# Single-residue edits to a minibinder against ThiS

The target was the thiamine biosynthesis protein ThiS.

Target sequence: MTARVVLPGLLRDLADGAAELPVELEGPAPLADVLDLAFEPWPILASRIRDERGEIRRHVNVFVDGEDAKRAEGVRTEVGPQATVHVINAVSGG

Starting binder sequence: SNVTIDTVVGYTKYLFKDPHTRQILIDIVKAGNVDDLATFLRIKQGKDKSPKFKKHVIKFLQLHIQALENQDKKKNKKKIKILKKFLKEVKAQ

Predicted structure:
Amino acid sequence: MTARVVLPGLLRDLADGAAELPVELEGPAPLADVLDLAFEPWPILASRIRDERGEIRRHVNVFVDGEDAKRAEGVRTEVGPQATVHVINAVSGG
Amino acid sequence: SNVTIDTVVGYTKYLFKDPHTRQILIDIVKAGNVDDLATFLRIKQGKDKSPKFKKHVIKFLQLHIQALENQDKKKNKKKIKILKKFLKEVKAQ
């Protein structure tokens, strides 16, 4: 089953222009694992979204099926195997 | 003109009563990232289909476009185009 990680527009160049990254899941998984799988080819993209401790950065919000992970369990938030994960990065891009 | 980015920030109280959700929108507005703004509002429209919320999103976008025009229409041309496209999308719902 395929979950989808939708990237903010300003970060898509770091993933060769991809608007979203598919992640194959056999069942529910922690957001941390979903993001690890999605960003495995793109370590610089990962660093824009997660800090050195693996937590979601302050100006980044990650929505799992419309619910903000920071209002749930952060990177431990459960992601369904067909979920849509939206990444919002509220930094100035001009 | 009296419509500024501060006007837009103030209007966010009509979209979201929840302070956490409202602050995310405020941060996006202040960052000037209109693509992320559109994505965020699409996410929230998926959760709230009421005509009242739609009305507030339309007004919010109209105020935002006006604020960017008042600030610097030429400098903000791309942002205004993106917001106008999203406004048309919302009105067509």

All structures described here were predicted by computer, and all outcomes were calculated from their interfaces rather than measured.

(1) The first candidate carried F40E in helix 3 of the binder, where Phe40 rested against target Phe63. Our calculations indicated that the edit strongly disfavored complex formation, and the starting sequence remained the working design. The candidate could not be placed reliably on the target. Glutamate probably removed an aromatic contact and put a charge against a nonpolar surface, where shedding its surrounding water would be costly.

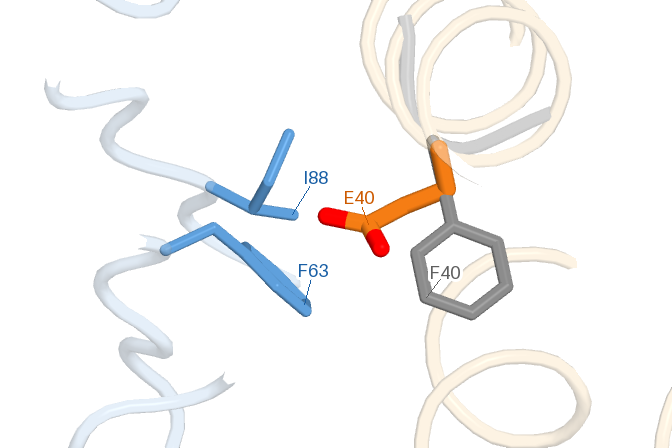
F40E laid onto the earlier design's pose, with the old side chain in gray, the new one in orange, and target Phe63 and Ile88 in blue. In every panel, a dashed line is a polar contact in that particular model; the description keeps to bonds found in a majority of the models.

(2) I24F replaced binder Ile24, a helix 2 residue in contact with target Asn61. Following this edit, the binder was predicted to bind more weakly, and the candidate was set aside. Phe24 reached target Ile88 and Ala90 as well as Asn61, and further packing appeared elsewhere. However, binder His20 lost its contacts with target Asp68 and Arg71, and binder Ile28 shifted from target Ile88 to Ala90. The larger ring seemed to gain its contacts at the expense of its neighbors on the helix.

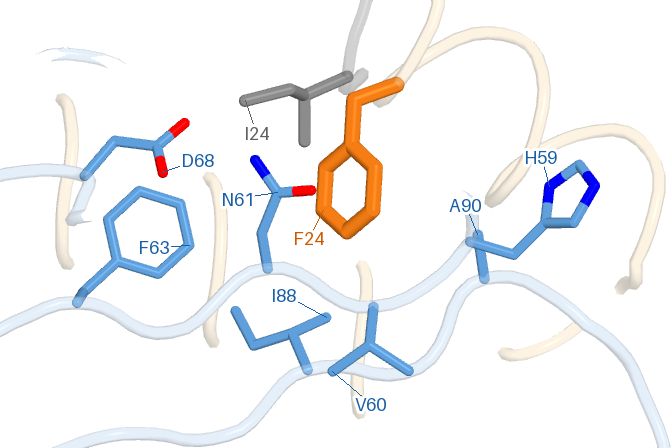
I24F, with target residues including Asn61, Asp68, Ile88 and Ala90.

(3) D18T altered a binder loop in which Asp18 formed a salt bridge with target Arg71. Predicted binding under D18T was impaired, so aspartate was kept. Thr18 only grazed the arginine, and the loss of the charge pair was the likely cause.

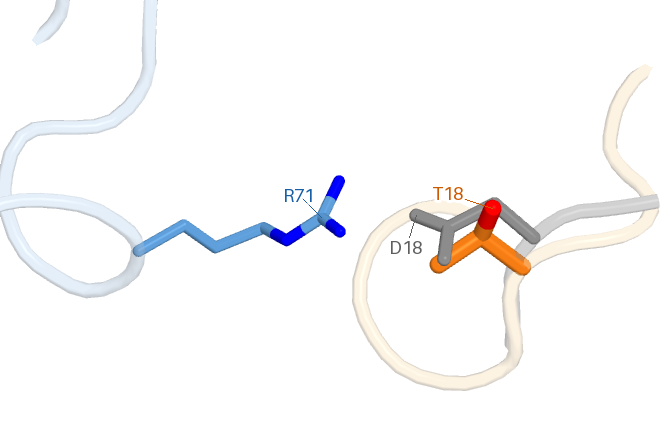
D18T, shown with target Arg71.

(4) K79Q lay in helix 5, where binder Lys79 had no consistent contact with the target. When assessed computationally, the candidate performed like the working design and was not adopted. Gln79 made no lasting contact either, suggesting that this charge mattered little to the interface.

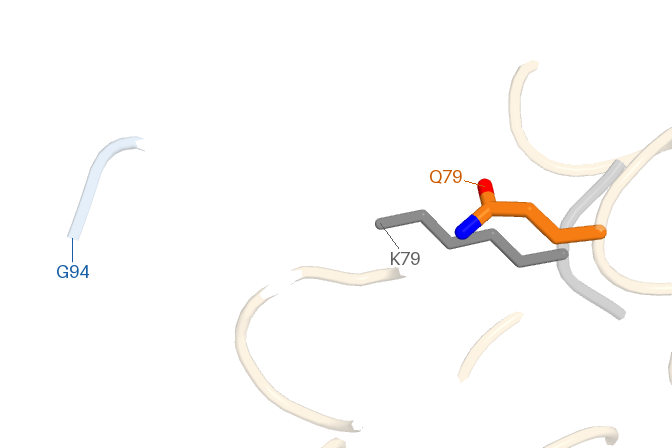
K79Q, shown with target Gly94.

(5) F40Y added a hydroxyl to the binder ring that lay against target Phe63. Our calculations indicated that the edit was roughly neutral toward complex formation, and phenylalanine was retained. Tyr40 still packed against target Phe63, so the ring apparently supplied the useful contact, while the hydroxyl was tolerated without benefit.

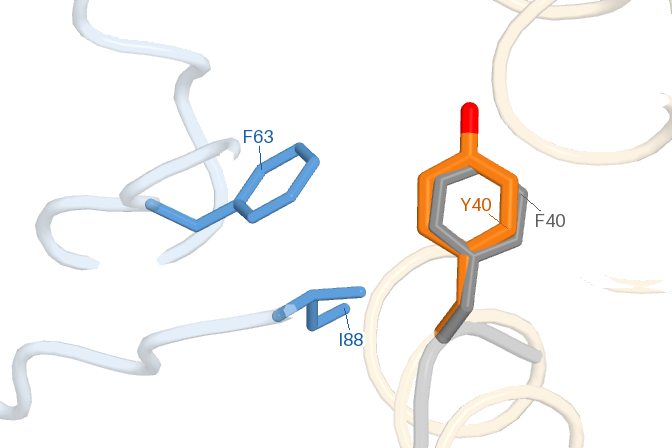
F40Y, shown with target Phe63 and Ile88.

(6) K47Y replaced binder Lys47 of helix 3, which formed a salt bridge with target Glu67. Following this edit, the binder was expected to bind much more weakly, and lysine was kept. Tyr47 donated or accepted a hydrogen bond at the backbone of target Asp65 and lay against Asp65 and Gly66. These contacts apparently could not replace a positive charge beside this acidic target loop.

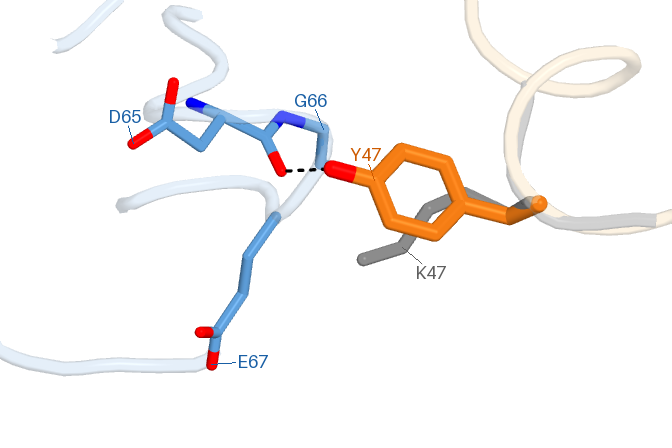
K47Y, shown with target Asp65, Gly66 and Glu67.

(7) F40W exchanged binder Phe40, the partner of target Phe63, for tryptophan. Modelled binding under F40W was severely impaired, and the edit was dropped. No dependable bound arrangement emerged. Since tyrosine had been tolerated, the site seemed to accept a single six-membered ring but not the broader indole.

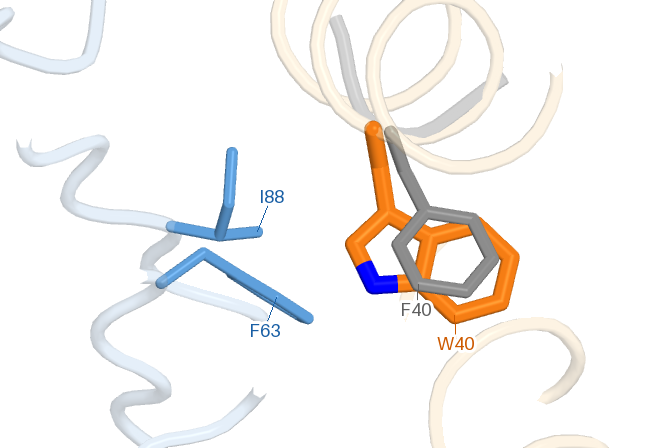
F40W, shown with target Phe63 and Ile88.

(8) I24W placed tryptophan where binder Ile24 met target Asn61. On assessment, the candidate was predicted to fall far short of the working design and was discarded. Its position on the target was too uncertain to assign contacts. Together with I24F, this suggested that helix 2 became harder to seat as the aromatic side chain at this position grew.

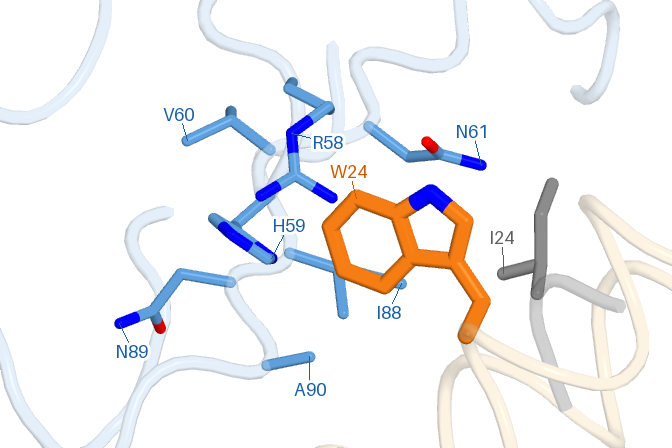
I24W, with target residues including Asn61, Ile88 and Ala90.

(9) H20Y changed binder His20 in helix 2, which formed a hydrogen bond with target Asp68 and leaned on target Arg71. Our calculations indicated that the edit favored complex formation, and this candidate became the working design. Tyr20 kept both interactions, added packing against target Asp68 and gained a hydrogen bond to target Asn61. The longer phenol side chain probably linked these polar residues while keeping a ring against the arginine.

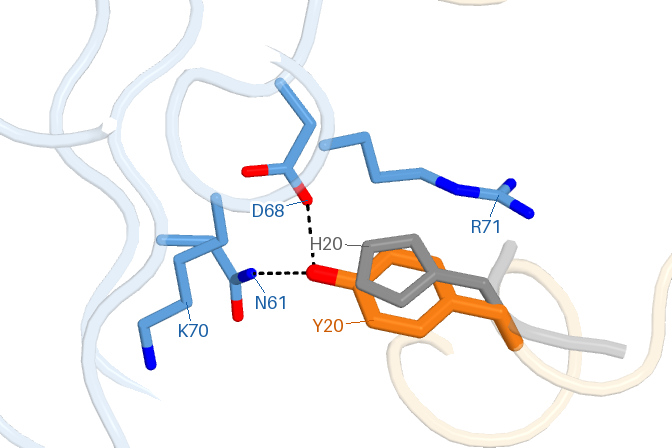
H20Y, shown with target Asn61, Asp68, Lys70 and Arg71.

(10) L37A shortened binder Leu37, a helix 3 residue with no persistent target contact. Following this edit, the binder was computed to bind far more weakly than the H20Y working design, and leucine was retained. Ala37 likewise did not engage the target. Although binder Phe40 gained contact with target Ile88, binder Asp18 lost its salt bridge to target Arg71, and target Asn61 lost both the hydrogen bond from binder Tyr20 and the packing of binder Ile24. Leu37 may therefore have supported the internal packing that positioned the binding helices.

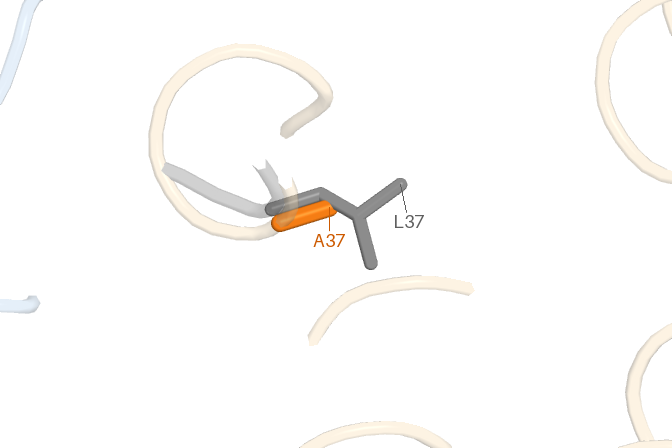
L37A, with no target residue near enough to be drawn.

(11) Y20D replaced binder Tyr20, which was hydrogen-bonded to target Asn61 and Asp68 and packed against Asp68 and Arg71. Predicted binding under Y20D was greatly impaired, and tyrosine stayed. Asp20 formed a salt bridge with target Arg71 but kept none of the hydrogen bonds or ring packing. It was probably too short to span the site, and its charge may have been repelled by target Asp68.

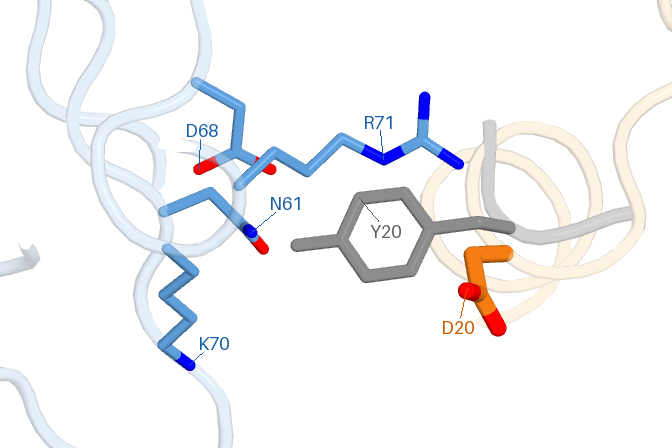
Y20D, shown with target Asn61, Asp68, Lys70 and Arg71.

(12) I43R altered helix 3, where binder Ile43 nestled against target Phe63, Gly66 and His86. In the computed assessment, the candidate underperformed the working design by a wide margin and was not kept. The prediction did not settle on a credible complex. A long, charged side chain was presumably a poor fit for a site that had held a compact hydrophobic one.

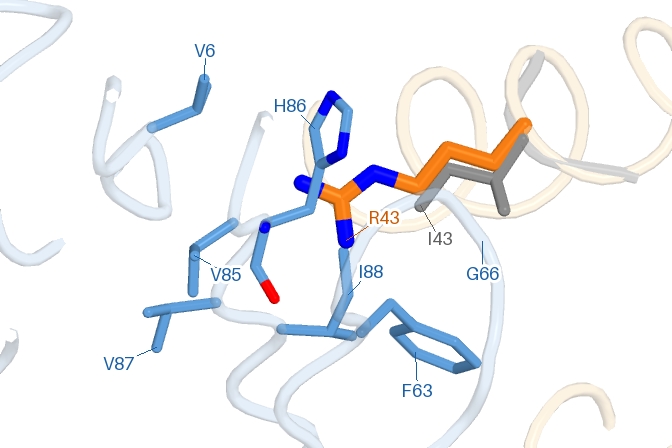
I43R laid onto the earlier design's pose, with target residues including Phe63, Gly66 and His86.

(13) D27Y replaced binder Asp27 in helix 2, which only brushed target Ala90. Our calculations indicated that the edit strongly disfavored complex formation, and the working design was unchanged. Tyr27 had similarly marginal contact with target Ala90, while binder Phe40 gained packing against target Ile88. These contacts did not explain the decline.

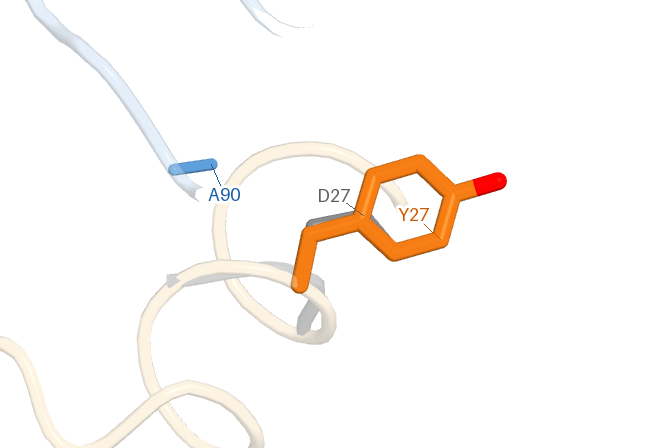
D27Y, shown with target Ala90.

(14) K47Y was next made in the design containing H20Y, where binder Lys47 lay against target Gly66 and paired with target Glu67. Following the edit, the binder was predicted to bind far more weakly, so lysine was retained. Tyr47 packed against target Asp65 and Gly66 and formed hydrogen bonds to both backbones, but the salt bridge was gone. Binder Asp36 also lost its contacts with target Pro8 and Gly9, as did binder Thr39 with target His86. The similar result in both backgrounds pointed to the importance of the charge pair.

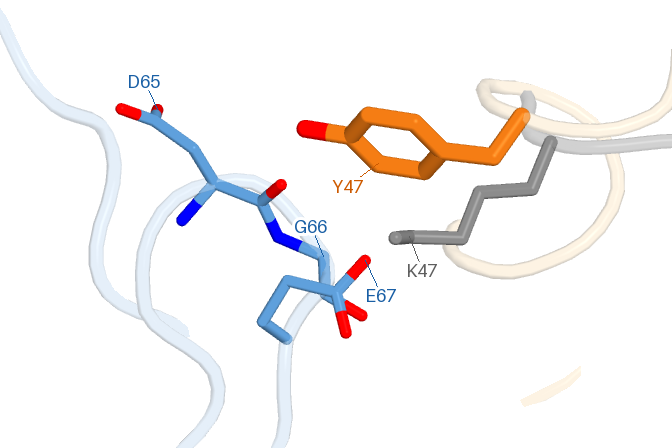
K47Y, shown with target Asp65, Gly66 and Glu67.

(15) N33Y changed binder Asn33, a loop residue that rested on target Leu10. Computed binding under N33Y was sharply impaired, and the edit was not carried forward. The binder sat differently on the target, with Tyr33 making only glancing contact with target Leu10, Asn89 and Ala90. The bulky ring may not have fitted the earlier arrangement.

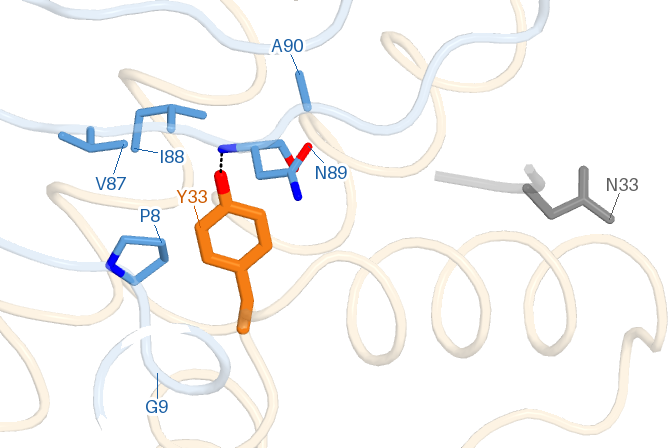
N33Y, with the old binder laid onto the new pose and target residues including Pro8, Gly9, Asn89 and Ala90.

(16) I28L replaced binder Ile28 of helix 2, which contacted target Ile88. On assessment, the candidate was predicted to outperform the working design and took its place. Leu28 maintained the contact with target Ile88 and also reached Ala90. Moving the side-chain branch farther from the backbone probably improved the fit to this nonpolar patch without adding bulk, and the greater helix preference of leucine may have contributed.

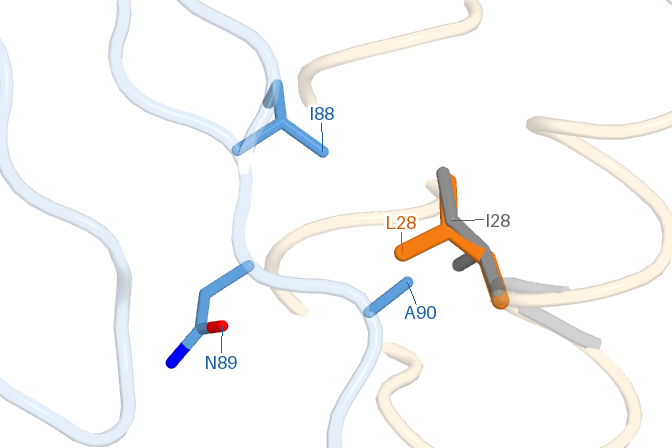
I28L, shown with target Ile88, Asn89 and Ala90.

(17) K44Q removed the charge of binder Lys44, a helix 3 residue that lightly touched target Phe63 and Gly66. Our calculations indicated that the edit was about neutral toward complex formation, and it was not adopted. Gln44 only skimmed target Phe63, while binder Lys47 traded its packing against target Gly66 for a hydrogen bond to that residue's backbone. Position 44 appeared peripheral enough to accept either polar side chain.

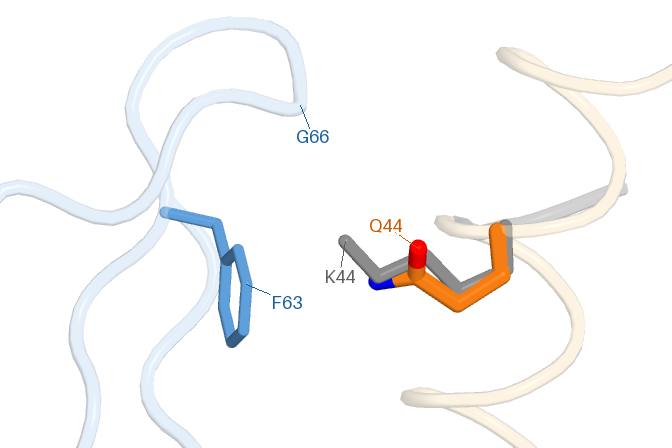
K44Q, shown with target Phe63 and Gly66.

The best design overall carried H20Y/I28L. It was predicted to bind far better than the starting design, and its interface was modelled with confidence.

Final binder sequence: SNVTIDTVVGYTKYLFKDPYTRQILIDLVKAGNVDDLATFLRIKQGKDKSPKFKKHVIKFLQLHIQALENQDKKKNKKKIKILKKFLKEVKAQ

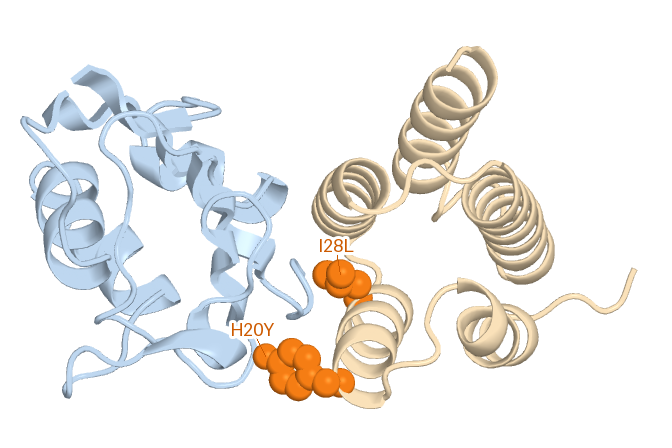
The final complex, with the target in pale blue, the binder in pale orange, and the H20Y/I28L side chains as orange spheres.

Taken together, the predictions favored a binder that covered target Phe63, Ile88 and Ala90 with closely fitting hydrophobic side chains from helices 2 and 3. On the binder, this meant phenylalanine or tyrosine at position 40, leucine at 28, and isoleucine rather than arginine at 43. Isoleucine was also preferred over larger aromatic residues at binder position 24, against target Asn61. Binder Ala31, Asp36 and Thr39 made further contacts, but their preferences were not tested.

Around this core, the predictions favored specific polar partners: binder Tyr20 for target Asn61, Asp68 and Arg71, an acidic residue at binder position 18 for target Arg71, and a basic one at 47 for target Glu67. They disfavored charge in the hydrophobic center, tryptophan at binder position 40, aspartate at 20, tyrosine at 27 or 33, and shortening of binder Leu37, even though it lay outside the interface. New contacts did not improve predicted binding when they displaced established ones, and both retained edits kept the interactions of the original residue while adding to them.